# Minibinder design against a Rheinheimera DUF4488 protein

The binder covers a surface made mostly of β-strands on a DUF4488 domain-containing protein from Rheinheimera. Loops and a helical segment complete the site, which mixes aromatic, aliphatic, polar and charged side chains. The 70-residue starting minibinder meets it mainly through its third and fourth helices.

Target sequence: MSLLLSRTNTQIRLCTTLCALLLISSASAENACSSKELQGSWELQSAIYRDQSGKVVAEIKDQQTKSRKLIAGRHFSFITWAPDGKFQVAASGSFSADASGYHEQVDATSLPRLQGKTYHFQCKISGNNWLHQGLEDGTQIEEHWARVSGGAQ

Starting binder: MTAEEFRKLVEEAGARKDLSQDEVDEIFFEAIDLSPDISDSELKEILKRALDHFPGSVVLISFFPALISQ

All structures are computed, and each effect reflects a prediction about the interface, not a measurement. Every variant is built from, and compared with, the best binder so far, called the parent sequence.

## 1. p.Gly56Ile

With p.Gly56Ile, predicted affinity falls sharply. Binder Gly56 lies in the loop before helix 4 and only grazes target Gln64, yet the variant cannot be placed reliably on the target. The loop may need glycine's small size or backbone freedom.

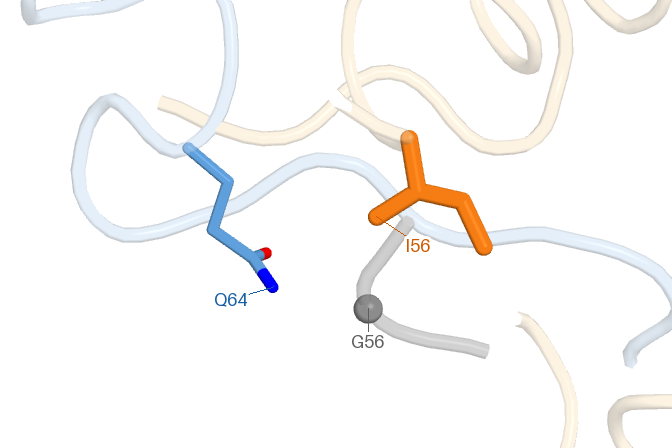
The p.Gly56Ile change is overlaid on the parent's pose near target Gln64, with the old residue gray, the new one orange and the target's residues blue. Each close-up shows one of several predicted models, with close polar atoms joined by dashes; the text follows the consensus of the predictions, so the two can differ.

## 2. p.Phe64Tyr and p.Ser69Ala

Together, p.Phe64Tyr and p.Ser69Ala are predicted to diminish binding. In helix 4, Phe64 rests against target Val57, Ala58 and Thr139; tyrosine keeps Val57 and hydrogen-bonds to Thr139 but loses Ala58. Binder Ala69 retains serine's packing against target Phe121 and Ile141, but lacks the hydroxyl that bonds to target Glu143. Binder Ile61 also loses target Thr65. Either change could be responsible.

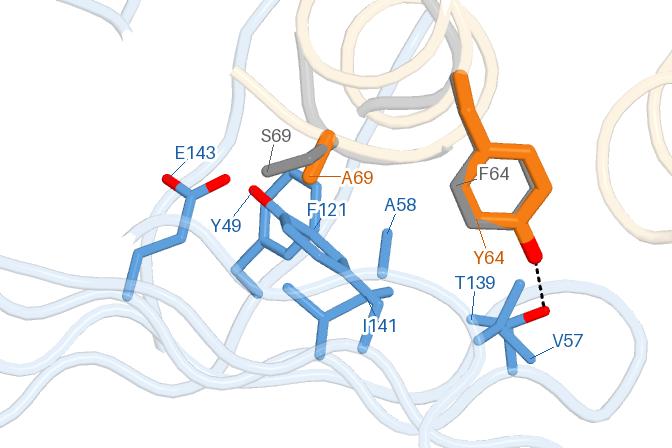
Target Tyr49, Val57, Ala58, Phe121, Thr139, Ile141 and Glu143 accompany p.Phe64Tyr and p.Ser69Ala.

## 3. p.Asp52Asn and p.Ile68Glu

Predicted affinity falls with p.Asp52Asn and p.Ile68Glu. Neutralizing Asp52 in helix 3 removes its salt bridge to target Lys55. In helix 4, Ile68 sits against target Tyr49, Glu136, Thr139 and Ile141, whereas glutamate keeps only the last two. Its new hydrogen bond to target Thr139 apparently cannot offset the combined losses.

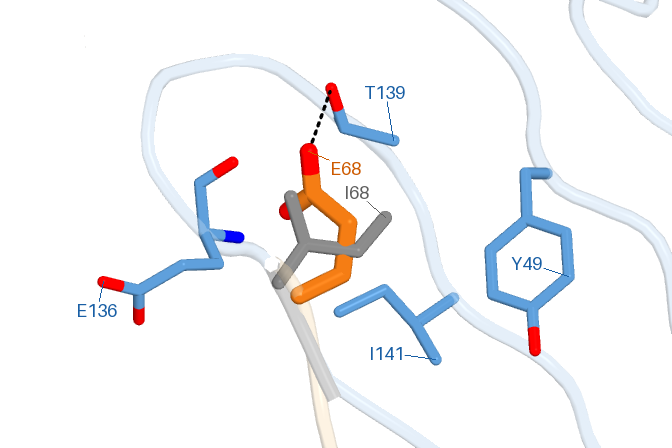
The p.Ile68Glu change appears among target Tyr49, Glu136, Thr139 and Ile141.

## 4. p.Ser41Lys

The change p.Ser41Lys is predicted to boost binding. Ser41, in helix 3, has no consistent target partner, while lysine just reaches target Asp137. The contact is marginal, but attraction between opposite charges could explain the gain. Lys41 enters the parent sequence.

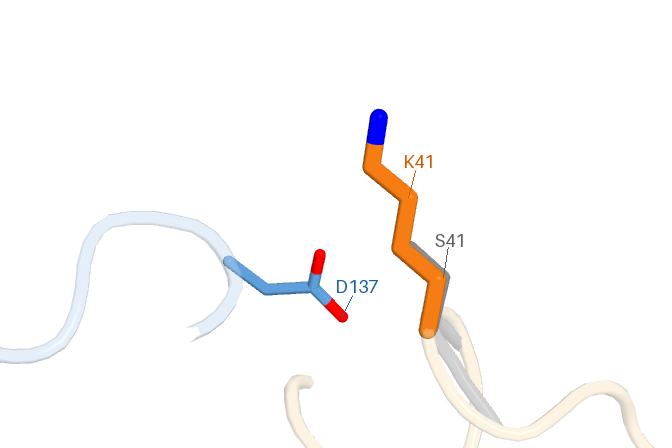
Target Asp137 is drawn beside p.Ser41Lys.

## 5. p.Asp33His and p.Gln70Ala

With p.Asp33His and p.Gln70Ala, predicted affinity rises. In helix 2, Asp33 makes no lasting target contact, and histidine brushes target Ser110 and Leu111. At the binder's C-terminus, alanine gives up glutamine's contact with target Phe78 but stays against target Tyr119, which gains a backbone hydrogen bond with binder Leu67.

A smaller terminal residue may let helix 4 settle better, though the two contributions cannot be separated. Both changes are carried forward.

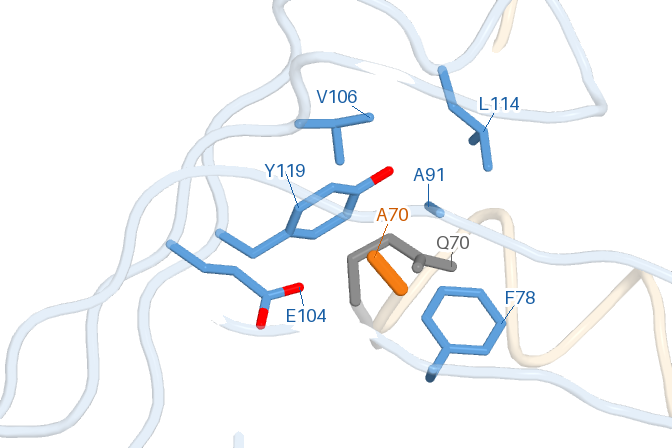
The view of p.Gln70Ala includes target Phe78, Glu104 and Tyr119.

## 6. p.Asp40Tyr

Introducing p.Asp40Tyr is predicted to diminish binding greatly. Asp40, in helix 3, forms salt bridges with target Arg113 and Lys117; with tyrosine, no dependable binding arrangement emerges. A bulky neutral ring cannot pair with these charges, suggesting that the aspartate is an anchor.

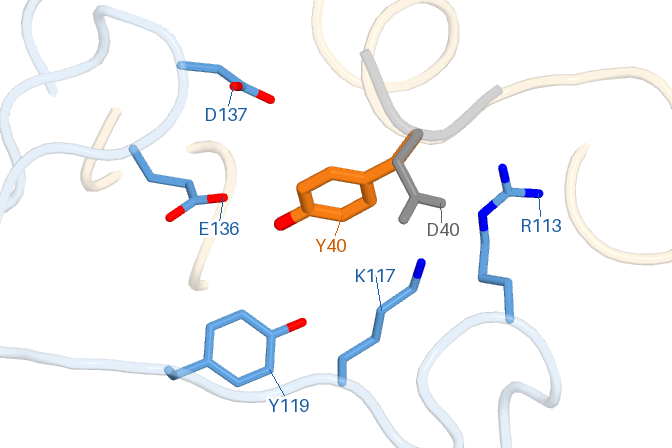
An overlay on the parent's pose shows p.Asp40Tyr with target Arg113, Lys117 and Tyr119.

## 7. p.His33Phe and p.Ile61Tyr

When p.His33Phe accompanies p.Ile61Tyr, predicted affinity falls. Binder Phe33 replaces histidine's light touch with packing against target Leu111 and Pro112, and binder Lys41 settles against target Asp137. In helix 4, Tyr61 keeps target Ile60 and Gln64 but trades Thr65 for Ala58.

Meanwhile, binder Phe64 loses target Ala58, and both it and binder Ile68 lose target Thr139. The larger ring at position 61 may crowd this central packing, although neither change is tested alone.

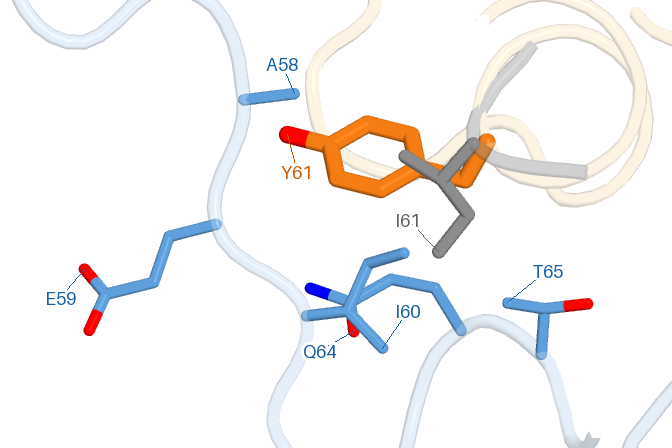
Target Ala58, Ile60, Gln64 and Thr65 are shown around p.Ile61Tyr.

## 8. p.Phe64Asn and p.Ala70Tyr

The variant with p.Phe64Asn and p.Ala70Tyr shows a steep fall in predicted affinity. In the parent sequence, Phe64 spans target Tyr49, Val57, Ala58 and Thr139, and Ala70 meets target Tyr119. The variant's position is too uncertain to assign contacts. Small, polar asparagine probably covers that largely nonpolar patch poorly, and a terminal tyrosine may be too bulky.

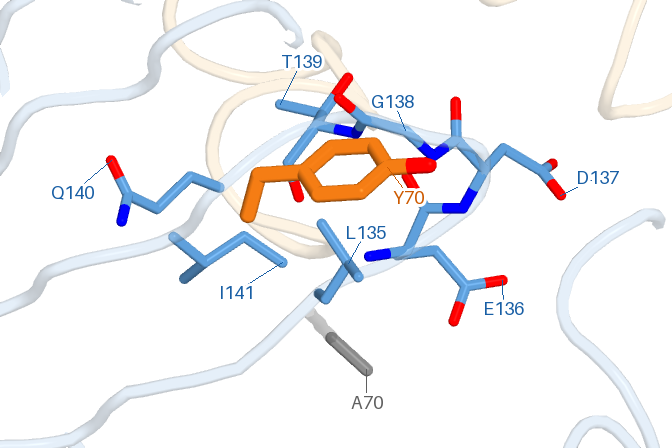
Laid onto the parent's pose, p.Ala70Tyr is shown with target Leu135 through Ile141.

## 9. p.Ile68Arg

On its own, p.Ile68Arg is predicted to diminish binding severely. Isoleucine fits among target Tyr49, Glu136, Thr139 and Ile141, whereas arginine leaves the complex without a trustworthy geometry. The site seems to prefer a compact hydrophobic residue to a charge, consistent with the glutamate in variant 3.

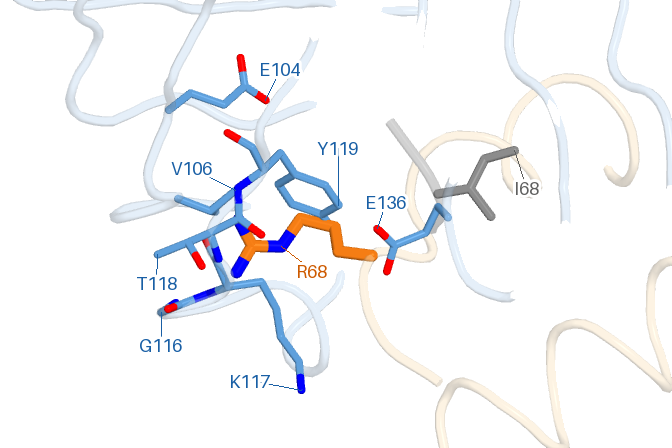
The p.Ile68Arg change is superimposed on the parent's pose with target Glu104, Lys117, Tyr119 and Glu136.

## 10. p.Leu67Ile

Predicted affinity falls with p.Leu67Ile. This helix 4 position keeps its packing against target Arg113 and its backbone hydrogen bond to target Tyr119. Both Ile67 and binder His33 gain packing against target Leu111, so the contacts do not explain the decline.

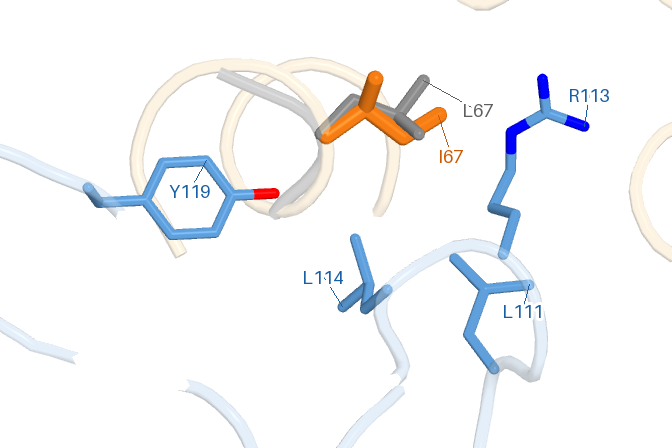
Target Leu111, Arg113, Leu114 and Tyr119 frame p.Leu67Ile.

## 11. p.Ser39Pro

After p.Ser39Pro, predicted affinity is essentially unchanged. In the loop before helix 3, serine and proline both merely skim target Arg113, so little seems to depend on this side chain. The parent sequence keeps serine.

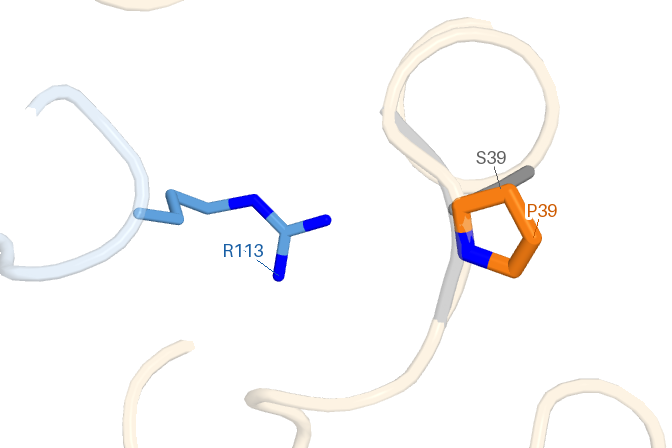
The p.Ser39Pro change is shown beside target Arg113.

## 12. p.Phe63His

A large fall in predicted affinity follows p.Phe63His. Phe63, in helix 4, lies against target Gln88, Val89 and Leu111, and the histidine variant finds no convincing placement. Its smaller, more polar ring is probably a poor match for the target's valine and leucine.

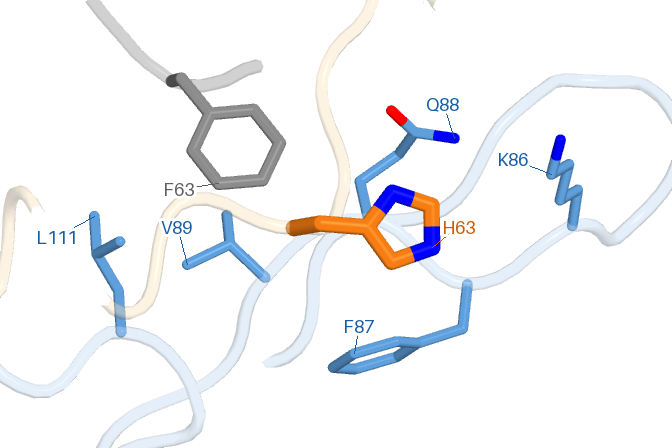
Target Gln88, Val89 and Leu111 appear with p.Phe63His, overlaid on the parent's pose.

## 13. p.His33Tyr and p.Pro36His

Combining p.His33Tyr with p.Pro36His is predicted to diminish binding. Binder Tyr33 engages more closely than histidine, hydrogen-bonding to the backbone of target Ser110 and resting on target Leu111. Binder loop position 36 grazes target Arg113 with either residue. The cost may come from losing proline's rigidity, or from binder Ile68 losing its contact with target Thr139.

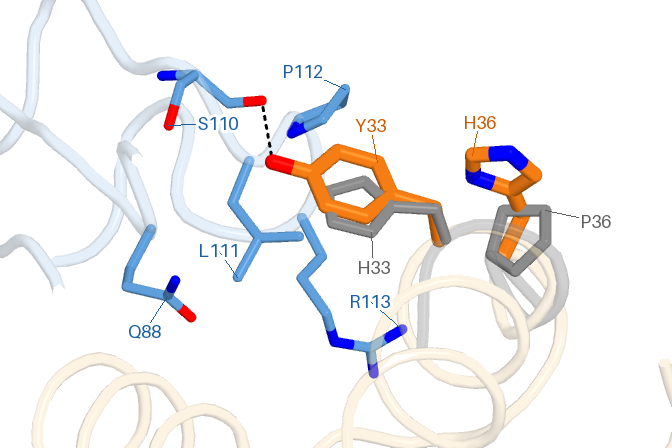
The changes p.His33Tyr and p.Pro36His are drawn with target Gln88 and Ser110 through Arg113.

## 14. p.Val58Ala and p.Ala70Ile

With p.Val58Ala and p.Ala70Ile, predicted affinity falls steeply. Val58, in helix 4, nestles against target Ala82 and Gln88, which alanine scarcely reaches. Binder Ile70 leaves target Tyr119 for Phe76, Phe78 and Glu104.

Binder Lys44 and Phe64 lose packing against target Asp137 and Tyr49, respectively, and binder Lys48 loses its hydrogen bond to target Thr139. Binder Asp22 also approaches the like-charged target Asp84. These shifts suggest a poorer overall fit, despite gains between binder His33 and target Leu111 and between binder Ala66 and target Tyr119.

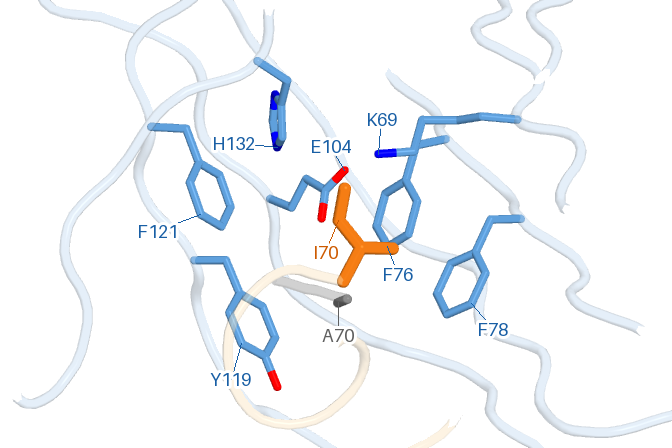
Target Phe76, Phe78, Glu104 and Tyr119 surround p.Ala70Ile.

## 15. p.Lys44Tyr and p.Val58Leu

The pair p.Lys44Tyr and p.Val58Leu is predicted to diminish binding strongly. In helix 3, tyrosine exchanges lysine's salt bridges to target Glu136 and Asp137 for packing and a hydrogen bond with target Thr139, which loses its contacts with binder Lys48 and Phe64. Binder Leu58 meets target Ala82 and Gln88 more loosely than valine does. Lost charge pairing and looser packing may both contribute.

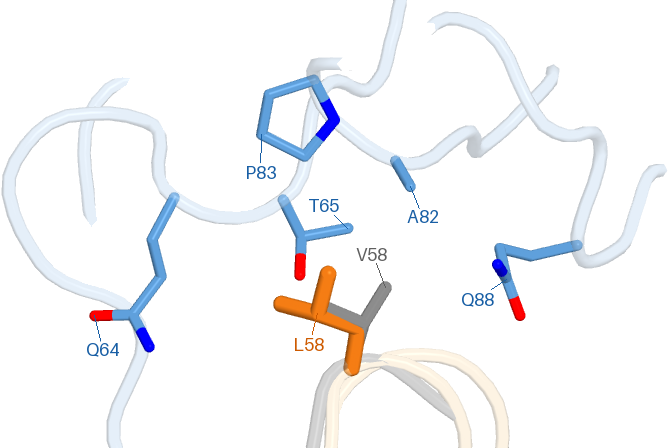
The p.Val58Leu change appears with target Gln64, Thr65, Ala82, Pro83 and Gln88.

## 16. p.Ser39Asp

Predicted affinity stays about level with p.Ser39Asp. Like serine, aspartate only brushes target Arg113, forming no salt bridge despite its opposite charge. The change is not retained.

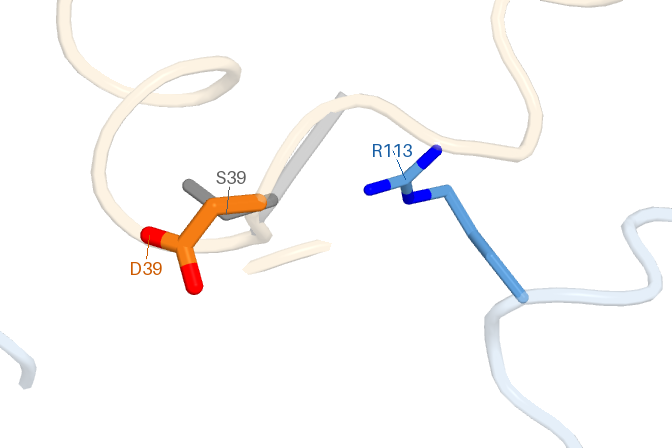
Target Arg113 is drawn next to p.Ser39Asp.

## The resulting design

The best design is variant 5, carrying p.Asp33His, p.Ser41Lys and p.Gln70Ala. Its predicted affinity is far above that of the starting binder, and its interface is modelled with confidence.

Final binder: MTAEEFRKLVEEAGARKDLSQDEVDEIFFEAIHLSPDISDKELKEILKRALDHFPGSVVLISFFPALISA

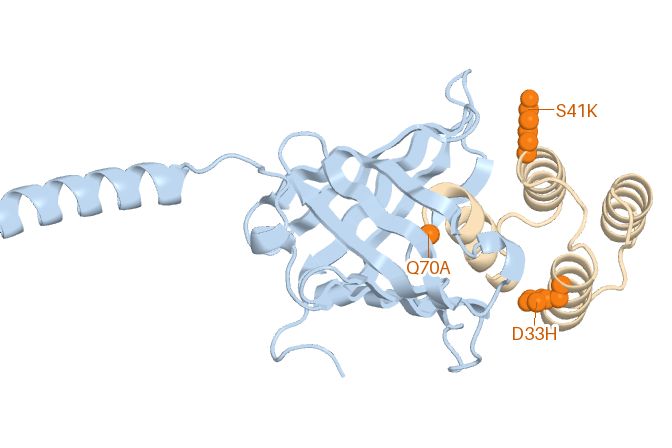
The whole final complex shows the target in pale blue, the binder in pale orange and side chains that differ from the start as orange spheres.

## What this target wants from a binder

The predictions favor a hydrophobic face on binder helix 4. Single changes support Phe63 and Ile68, and leucine over isoleucine at position 67. Paired changes more tentatively support Val58, Ile61, Phe64 and the hydroxyl of Ser69.

On helix 3, they favor complementary charges, most clearly Asp40 against target Arg113 and Lys117, and Lys41 near target Asp137. Binder Lys44, facing target Glu136 and Asp137, and binder Asp52, facing target Lys55, also appear worth keeping. At the binder's margins, His33 and a small Ala70 are favored as a pair, while position 39 tolerates serine, proline or aspartate.

The predictions argue against charged or more polar residues in the hydrophobic face, aromatic rings in place of salt bridges, and bulk at binder Gly56. Extra peripheral contacts are not expected to help when central packing is lost along with them.